Scientist: The target is an antirestriction protein from Pseudomonadota: MSRKKFIAIHTYHSEETKGQFWAGVKGWERTDTEWRDMYIFDNCRCTGLWVGADDFFFCQWEAENEEDVHSTLTEMGADDYIFTALYQIDMHIDVNHLTGKNPYGGIAYLDGDS

The starting antibody Fv, numbered sequentially along each chain, is: VH: QVQLVQSGAEVKKPGASVKVSCKAFGYSVRYDTFHWVRQAPGQGLEWVGWISFRNGNTNYAQKFQGRVTMTRDTSISTAYMELSRLRSDDTAVYYCARQVQLHLHLDIWGQGTMVTVSS VL: DIQMTQSPSSVSASVGDRVTIACRASESVGSNLNWYQQRPGKAPQLLIYAVDNRPSGVPSRFSGSGSGTDFTLTINSLQPEDFATYYCQQLNWETSTFGGGTKLEIK

Predicted starting complex, target first:
Amino acid sequence: MSRKKFIAIHTYHSEETKGQFWAGVKGWERTDTEWRDMYIFDNCRCTGLWVGADDFFFCQWEAENEEDVHSTLTEMGADDYIFTALYQIDMHIDVNHLTGKNPYGGIAYLDGDS
Amino acid sequence: QVQLVQSGAEVKKPGASVKVSCKAFGYSVRYDTFHWVRQAPGQGLEWVGWISFRNGNTNYAQKFQGRVTMTRDTSISTAYMELSRLRSDDTAVYYCARQVQLHLHLDIWGQGTMVTVSS
Amino acid sequence: DIQMTQSPSSVSASVGDRVTIACRASESVGSNLNWYQQRPGKAPQLLIYAVDNRPSGVPSRFSGSGSGTDFTLTINSLQPEDFATYYCQQLNWETSTFGGGTKLEIK
């Protein structure tokens, strides 16, 4: 069961650690499906990656709780390079994958008083 | 406190096989890649291959294809290397070394296992 | 396969000297170049990774430089514990290759 979705904001510790983090991608010959498989774990998985030129980048994760994502990032050595803040996401509109349904329906904290 | 501890020295005859173990202590090893590197007496370091601890995938140096098998046991945080059809020029110290998933370097090494192949 | 060529194969030096060790790859390895120190009778230890990065605990007298195919390890003001063998290594997501090593001996 897909439990919760999180947006991660990954901030590099410094310009030096940004360089170190990406140093290994030269010579990368794996496909995006192989990349996906590297980021499927026992209790979470990465479902999106957005990288720009700034001193941060974004990932999307699925996990039961944010601690599962944090512990996994630590185990794979991410803490040497980045600080991660996680934000739970309850609604996502992707115009390439529309459903034809009201996108605001079913968000409980918008329900107001009874 | 993170360390890799390897099995003890082995003396083997030509044509036999040897299996060396490498056990991780002091951390979770679920996603690391373990490399095996050997060093013949008085010689340099020679890469043998790696095994992904997460899924058991392997990649071996071409020289060892068909003679080396790498395995791991996730329940005891242990990686293994087995080398078959031993020759005298397989006499070497065999090291295991850790690659954390996002790193492209070997940050922690085992103490080494001497394998002697002699008649 | 990528070949890594180190020079010199050995060097004699005195405490306090500056030593440089060269490493050349047969094709570009980008920044995927590491250096290891091996003292006699000991396992190798990571010294420099990704060309010029020192792990915690490695003295500042060690530095790396280079790019692409040509790389250098520099040791400033040699100490007695620095007399060892040094190896460069390329490591990418698929394979690895070590240089032949450079033995640093006390003069």
């Amino acid at each position: 069961m897909s439990r919760k979705k999180f947006i991660a904001i990954h901030t590099y510790h410094s310009e030096e650690t940004k360089g170190q983090f990406w140093a290994g991608v030269k010579g990368w010959e794996r496909t995006d499906t192989e990349w996906r498989d590297m980021y499927i774990f026992d209790n979470c998985r990465c479902t999106g990656l957005w990288v720009g030129a700034d001193d941060f980048f974004f990932c999307q994760w699925e996990a039961e709780n944010e601690e599962d994502v944090h512990s996994t990032l630590t185990e794979m050595g991410a803490d040497d390079y980045i600080f991660t803040a996680l934000y739970q996401i309850d609604m996502h509109i992707d115009v390439n994958h529309l459903t034809g349904k009201n996108p605001y329906g079913g968000i409980a904290y918008l329900d107001g008083d009874s | 406190q993170v360390q890799l501890v390897q099995s003890g020295a082995e003396v083997k005859k030509p044509g036999a096989s040897v299996k060396v173990s490498c056990k991780a202590f002091g951390y979770s090893v679920r996603y690391d890649t373990f490399h095996w590197v050997r060093q013949a007496p008085g010689q340099g370091l020679e890469w043998v291959g790696w095994i992904s601890f997460r899924n058991g995938n392997t990649n071996y140096a071409q020289k060892f294809q068909g003679r080396v098998t790498m395995t791991r046991d996730t329940s005891i945080s242990t990686a293994y290397m087995e080398l078959s059809r031993l020759r005298s020029d397989d006499t070497a110290v065999y090291y295991c070394a850790r690659q954390v998933q996002l790193h492209l370097h070997l940050d922690i090494w085992g103490q080494g296992t001497m394998v002697t192949v002699s008649s | 396969d990528i070949q890594m060529t180190q020079s010199p194969s050995s060097v004699s030096a005195s405490v306090g000297d500056r030593v440089t060790i060269a490493c050349r790859a047969s094709e570009s390895v980008g920044s995927n170049l590491n250096w290891y120190q091996q003292r006699p009778g000991k396992a190798p230890q990571l010294l420099i990774y990704a060309v010029d990065n020192r792990p915690s605990g490695v003295p500042s007298r060690f530095s790396g430089s280079g790019s692409g195919t040509d790389f250098t390890l520099t040791i400033n003001s040699l100490q007695p514990e620095d007399f060892a063998t040094y190896y460069c290594q390329q490591l990418n997501w698929e394979t690895s290759t070590f240089g032949g090593g450079t033995k640093l001996e006390i003069k």

Colleague: None of these binders has been made or assayed, so every structure and binding effect is a prediction.

Scientist: What does VH His103Asn do in CDR-H3?

Colleague: It is predicted to be neutral and is not kept. The asparagine hydrogen-bonds to target Tyr81 and rests against it, but the starting antibody has no reliable pose for comparison.

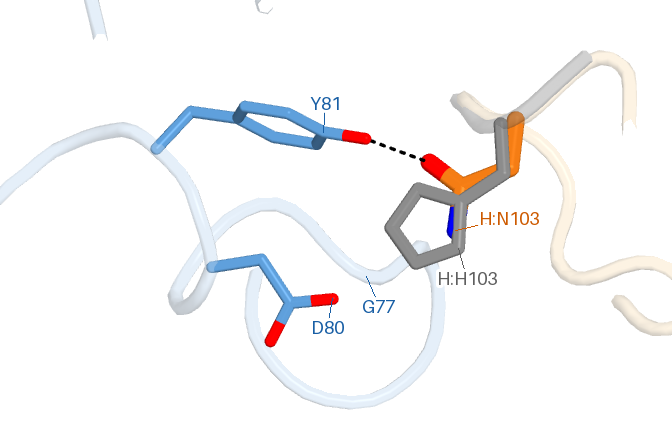
VH His103Asn near target Gly77, Asp80 and Tyr81, with the old side chain gray, the new one orange and target residues blue. Here and below, any dashes link polar atoms that lie close in one sampled model; the text goes by what most predictions agree on, which may be fewer bonds.

Scientist: And VL Trp93Ile, in CDR-L3?

Colleague: This candidate ranks about level, so the parent sequence stands. Isoleucine lies against target Trp28, a hydrophobic pairing that brings no evident advantage.

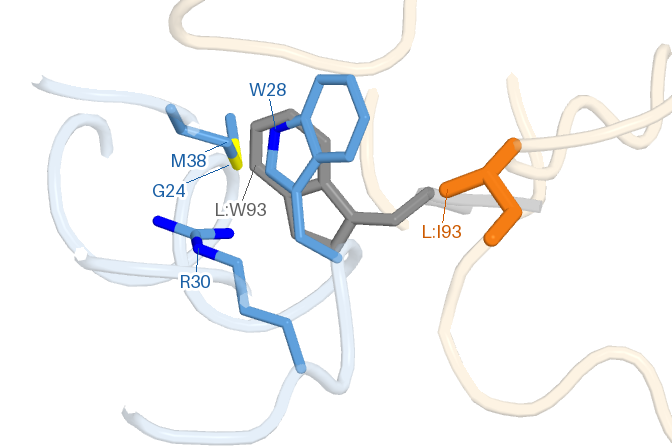
VL Trp93Ile with target Gly24, Trp28, Arg30 and Met38.

Scientist: What about VH Leu102Met, in CDR-H3?

Colleague: Predicted affinity hardly moves, and leucine stays. Neither version can be placed on the target with confidence, so contacts offer no explanation.

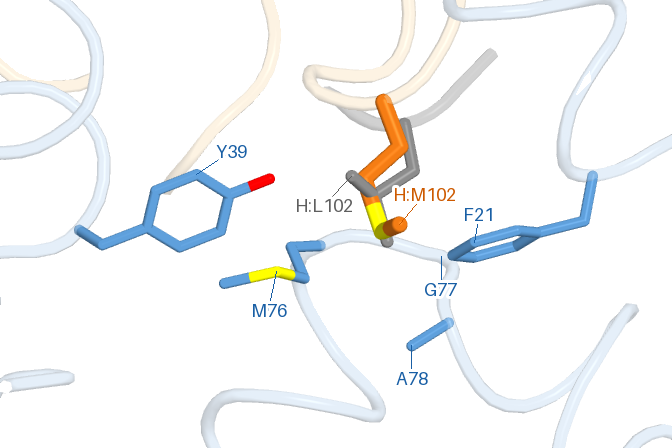
VH Leu102Met with target Phe21, Tyr39 and Met76.

Scientist: How does VH Gln101Phe fare, next door?

Colleague: It gives a predicted gain and enters the parent sequence. Where the pose was uncertain, phenylalanine now nestles among target Met38, Tyr39, Phe41 and Met76. These aromatic and sulfur-containing side chains probably suit a ring better than a flexible polar amide.

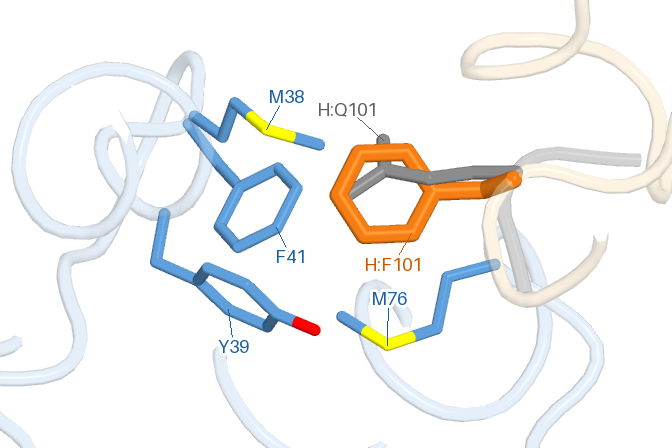
VH Gln101Phe with target Met38, Tyr39, Phe41 and Met76.

Scientist: What comes of VL Asn53Thr, in CDR-L2?

Colleague: The calculation favors it, and it is carried forward. Asparagine only grazes target Ala23 and Lys26, whereas threonine hydrogen-bonds to target Glu16 and Gln20, which may explain the gain. Elsewhere, VL Glu94 acquires a hydrogen bond to the backbone of target Glu29, though this brings like charges together.

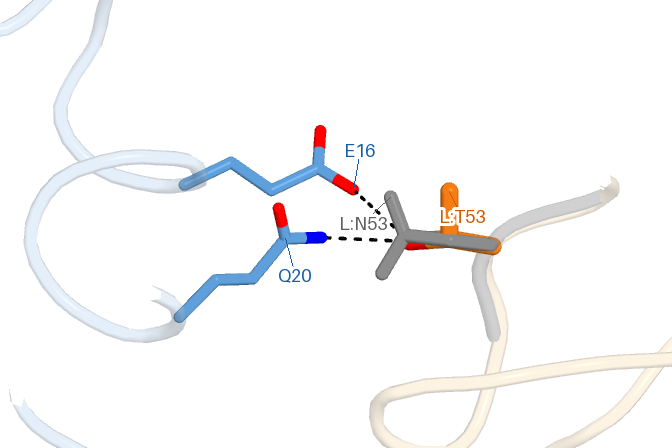
VL Asn53Thr with target Glu16 and Gln20, the old binder superimposed on the new pose.

Scientist: Does VL Asn92Asp, in CDR-L3, change anything?

Colleague: It is predicted to be neutral and is set aside. Both residues merely brush the target around Lys26 and Gly27, and the added charge forms no salt bridge. VH Arg54 also loses its packing against target Phe41.

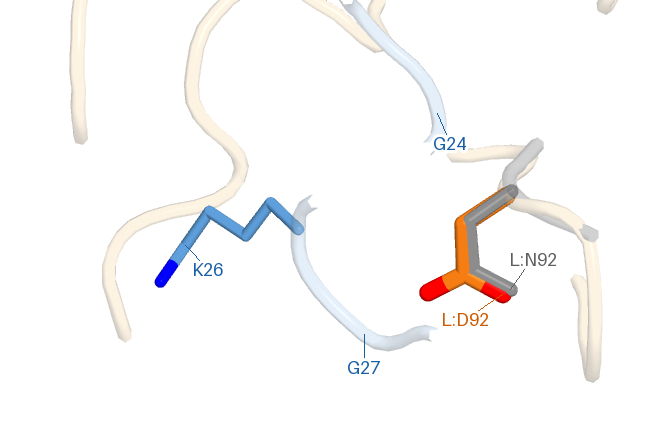
VL Asn92Asp with target Gly24, Lys26 and Gly27.

Scientist: And VL Asn32Tyr, in CDR-L1?

Colleague: That candidate ranks worse, so asparagine remains. It scarcely reaches target Ala23 and Gly24, while tyrosine presses on both and hydrogen-bonds to the target backbone from Ala23 to Lys26. However, VH Trp50 loses its packing with target Arg30, and VL Glu94 its bond to target Glu29. Accommodating the ring may cost more than its new bonds repay.

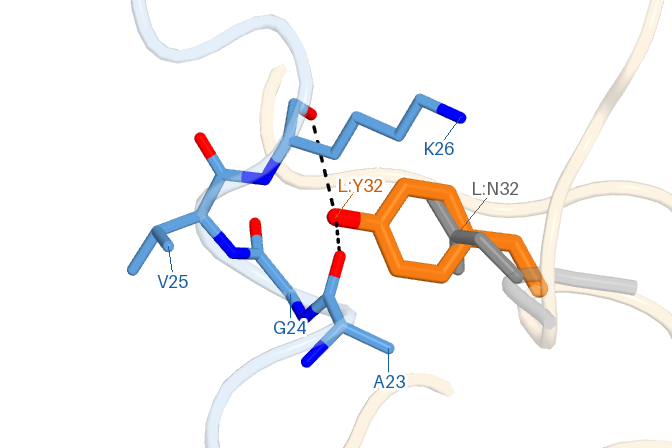
VL Asn32Tyr with target Ala23, Gly24, Val25 and Lys26.

Scientist: What does VH Ser28Thr do in CDR-H1?

Colleague: The ranking is essentially unchanged, and serine stays. Its hydrogen bond to target Glu75 gives way to a glancing contact, suggesting that this bond contributes little.

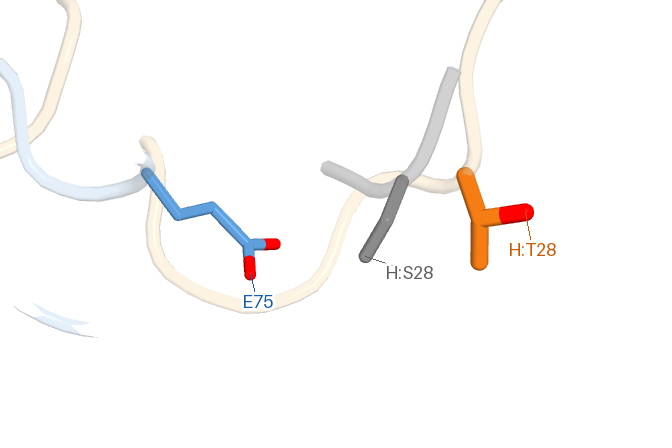
VH Ser28Thr beside target Glu75.

Scientist: What about VH Phe101Pro, in CDR-H3?

Colleague: Predicted affinity decreases, and the edit is dropped. Proline still meets target Met76 but gives up Met38, Tyr39 and Phe41. It is probably too small to cover that patch, and may also constrain the loop.

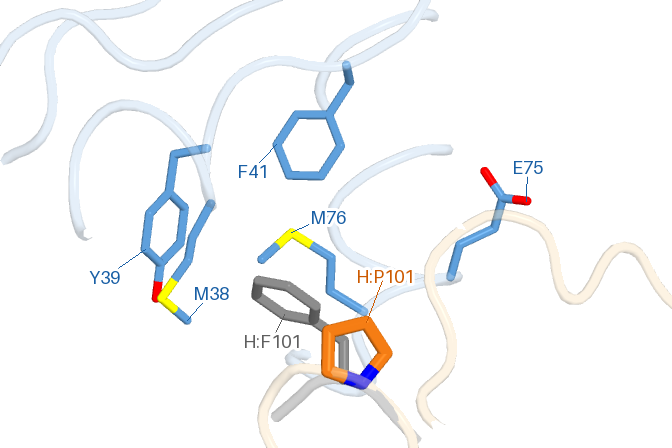
VH Phe101Pro with target Met38, Tyr39, Phe41 and Met76.

Scientist: How does VL Trp93Asn fare in CDR-L3?

Colleague: It is predicted to be beneficial and joins the parent sequence. Tryptophan lies against target Gly24, Trp28 and Met38, with its backbone hydrogen-bonded to target Arg30. Asparagine instead uses its side chain to bond to that arginine and packs against it. The pose shifts, and VL Tyr49 engages target Gln20. Since isoleucine made no difference in an earlier background, the gain may reflect polarity and repositioning more than reduced bulk.

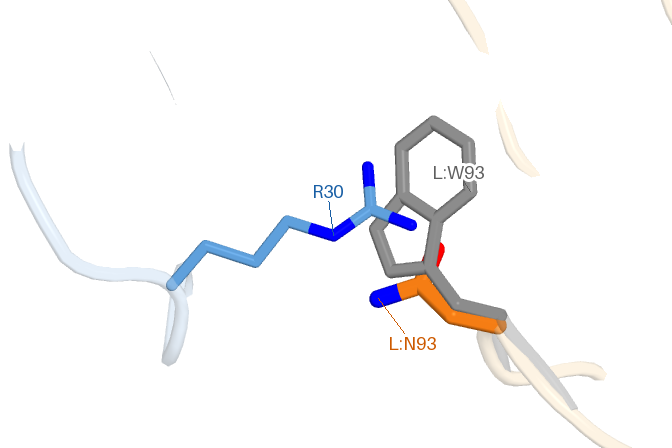
VL Trp93Asn with target Arg30, the old binder superimposed on the new pose.

Scientist: And the framework edit VL Tyr49Arg?

Colleague: It is disfavored by the calculation and discarded. Tyrosine leans on target Gln20 and Ala23 and hydrogen-bonds to the Gln20 backbone. Arginine bonds to that glutamine without the packing, and as the pose shifts, VL Ala50 and Thr53 lose their hold on target Ala23. A flat ring seems to fit this helix better.

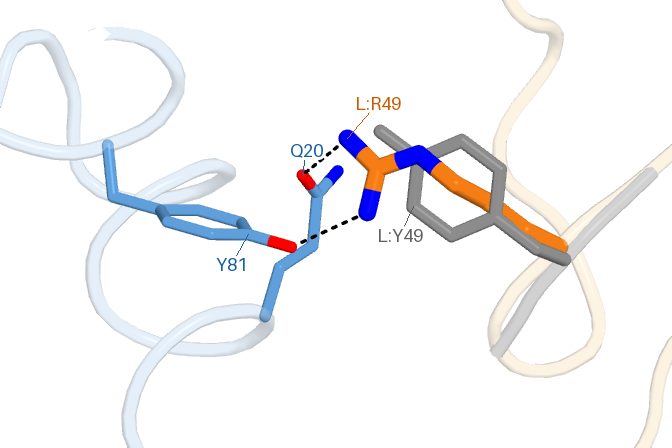
VL Tyr49Arg with target Gln20 and Tyr81, the old binder superimposed on the new pose.

Scientist: What comes of VH Asp32Glu, in CDR-H1?

Colleague: Neither gain nor loss is predicted, so the parent sequence is unchanged. Aspartate just skims target Glu75, and the longer glutamate finds no lasting partner.

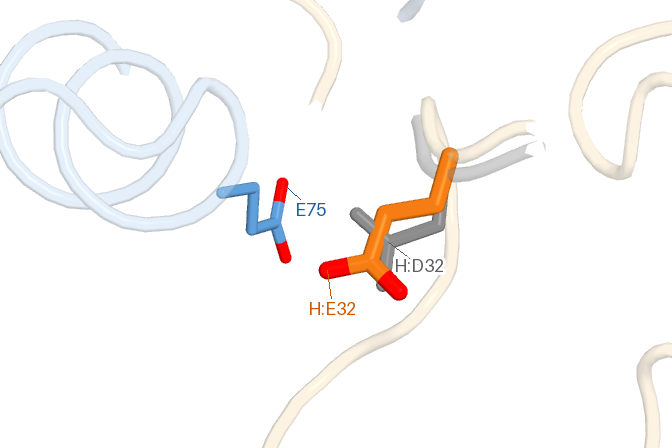
VH Asp32Glu with target Glu75.

Scientist: And VH Tyr31Thr, beside it?

Colleague: That is a predicted loss, and tyrosine is retained. Its ring rests on target Phe41 and Glu75 while its hydroxyl reaches the backbone of target Asp42. Threonine contacts target Phe41 and Met76 and bonds to the Glu75 backbone instead. Its shorter reach may be the cost, although VL Tyr49 also loses its contacts with target Gln20.

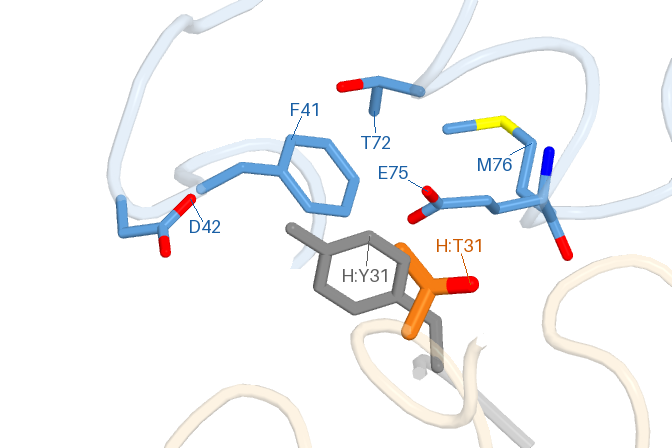
VH Tyr31Thr with target Phe41, Asp42, Glu75 and Met76.

Scientist: What does VH Phe101His do in CDR-H3?

Colleague: The candidate ranks about the same, so phenylalanine stays. Histidine keeps target Met38, Phe41 and Met76, loses Tyr39, and adds a hydrogen bond to the Met38 backbone. Taken with glutamine and proline, this suggests that an aromatic ring matters here, even a polar one.

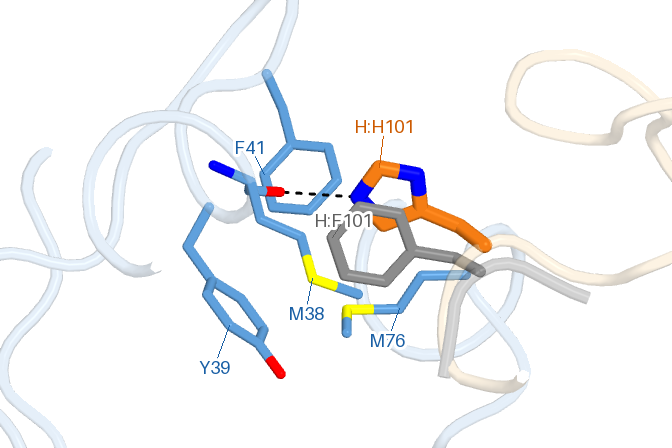
VH Phe101His with target Met38, Tyr39, Phe41 and Met76.

Scientist: How about VH Tyr31Val, in CDR-H1?

Colleague: It is predicted to be deleterious and is not adopted. Valine packs against target Phe41, Glu75 and Met76 but lacks tyrosine's bond to Asp42. As with threonine, VH Leu102 also loses its packing with target Gly77. Both short, branched replacements rank worse, which points to tyrosine's length and ring.

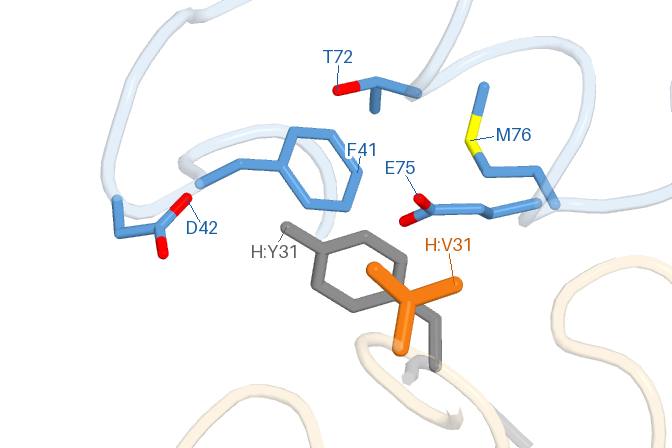
VH Tyr31Val with target Phe41, Asp42, Glu75 and Met76.

Scientist: And VL Ala50Ile, in CDR-L2?

Colleague: Predicted affinity decreases, so alanine remains. It sits against target Ala23, while isoleucine also reaches target Gln20. VL Tyr49 then loses its packing and hydrogen bond with that glutamine, so the larger residue probably crowds out its neighbor.

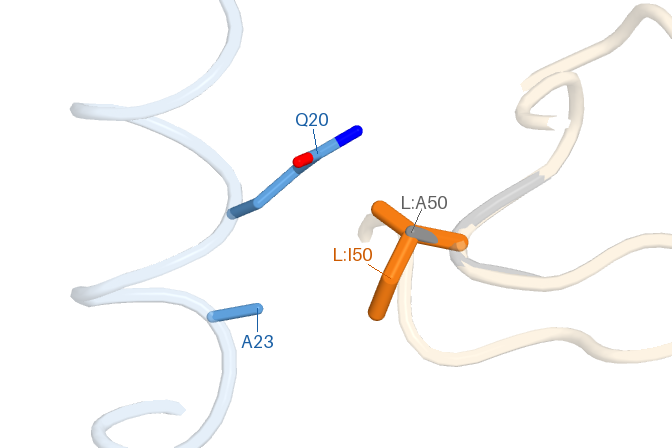
VL Ala50Ile with target Gln20 and Ala23, the old binder superimposed on the new pose.

Scientist: What about VH Val100Thr, in CDR-H3?

Colleague: This candidate ranks better and becomes the parent sequence. A hydroxyl replaces a methyl, yet both residues only graze target Met76. A few contacts elsewhere disappear, including a backbone hydrogen bond between VH Leu102 and target Met76, so the contacts do not explain the gain.

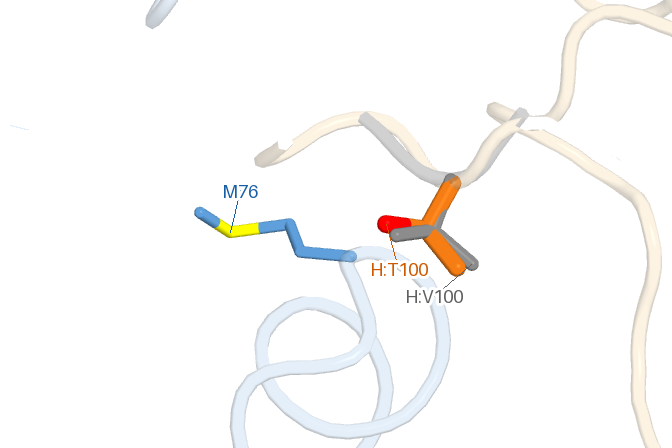
VH Val100Thr beside target Met76.

Scientist: Which candidate ranks best overall?

Colleague: The one carrying VH Val100Thr + VH Gln101Phe + VL Asn53Thr + VL Trp93Asn. It ranks far better than the start and has a confidently predicted interface. Its sequence is: VH: QVQLVQSGAEVKKPGASVKVSCKAFGYSVRYDTFHWVRQAPGQGLEWVGWISFRNGNTNYAQKFQGRVTMTRDTSISTAYMELSRLRSDDTAVYYCARQTFLHLHLDIWGQGTMVTVSS VL: DIQMTQSPSSVSASVGDRVTIACRASESVGSNLNWYQQRPGKAPQLLIYAVDTRPSGVPSRFSGSGSGTDFTLTINSLQPEDFATYYCQQLNNETSTFGGGTKLEIK

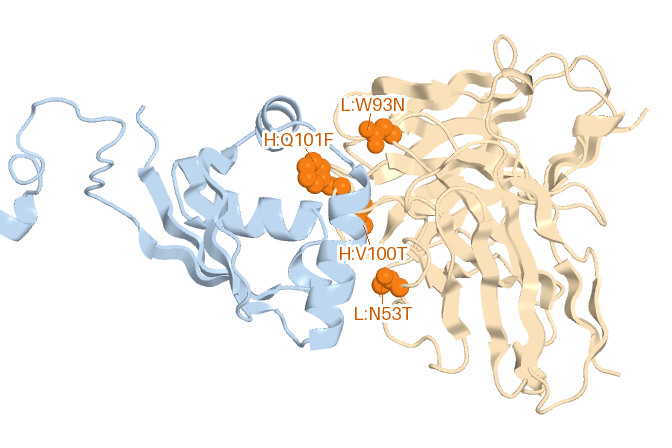
The whole final complex, with the target pale blue, the binder pale orange and side chains that differ from the start as orange spheres.

Scientist: So what does this target want from a binder?

Colleague: The predictions favor an aromatic ring at VH 101, against target Met38, Phe41 and Met76. VH Leu102, His103 and Leu104 extend that packing over target Phe21, Trp28 and Tyr81, and threonine is preferred to valine at VH 100 for unclear reasons. In CDR-H1, they favor VH Tyr31 reaching the backbone of target Asp42. VH Arg30 forms modelled salt bridges with target Asp42 and Glu75, while VH Arg54 bonds to the target backbone at Met38 and Ile40.

Along the target helix bearing Gln20 and Ala23, the favored set is aromatic VL Tyr49, small VL Ala50 and compact, polar VL Thr53. Asparagine is preferred to tryptophan at VL 93, although in the final model it rests on target Trp28, so its earlier bond to target Arg30 may not be essential.

The predictions disfavor proline at VH 101, short branched residues at VH 31, arginine at VL 49, and added bulk at VL 32 or VL 50, where new local contacts come with losses elsewhere.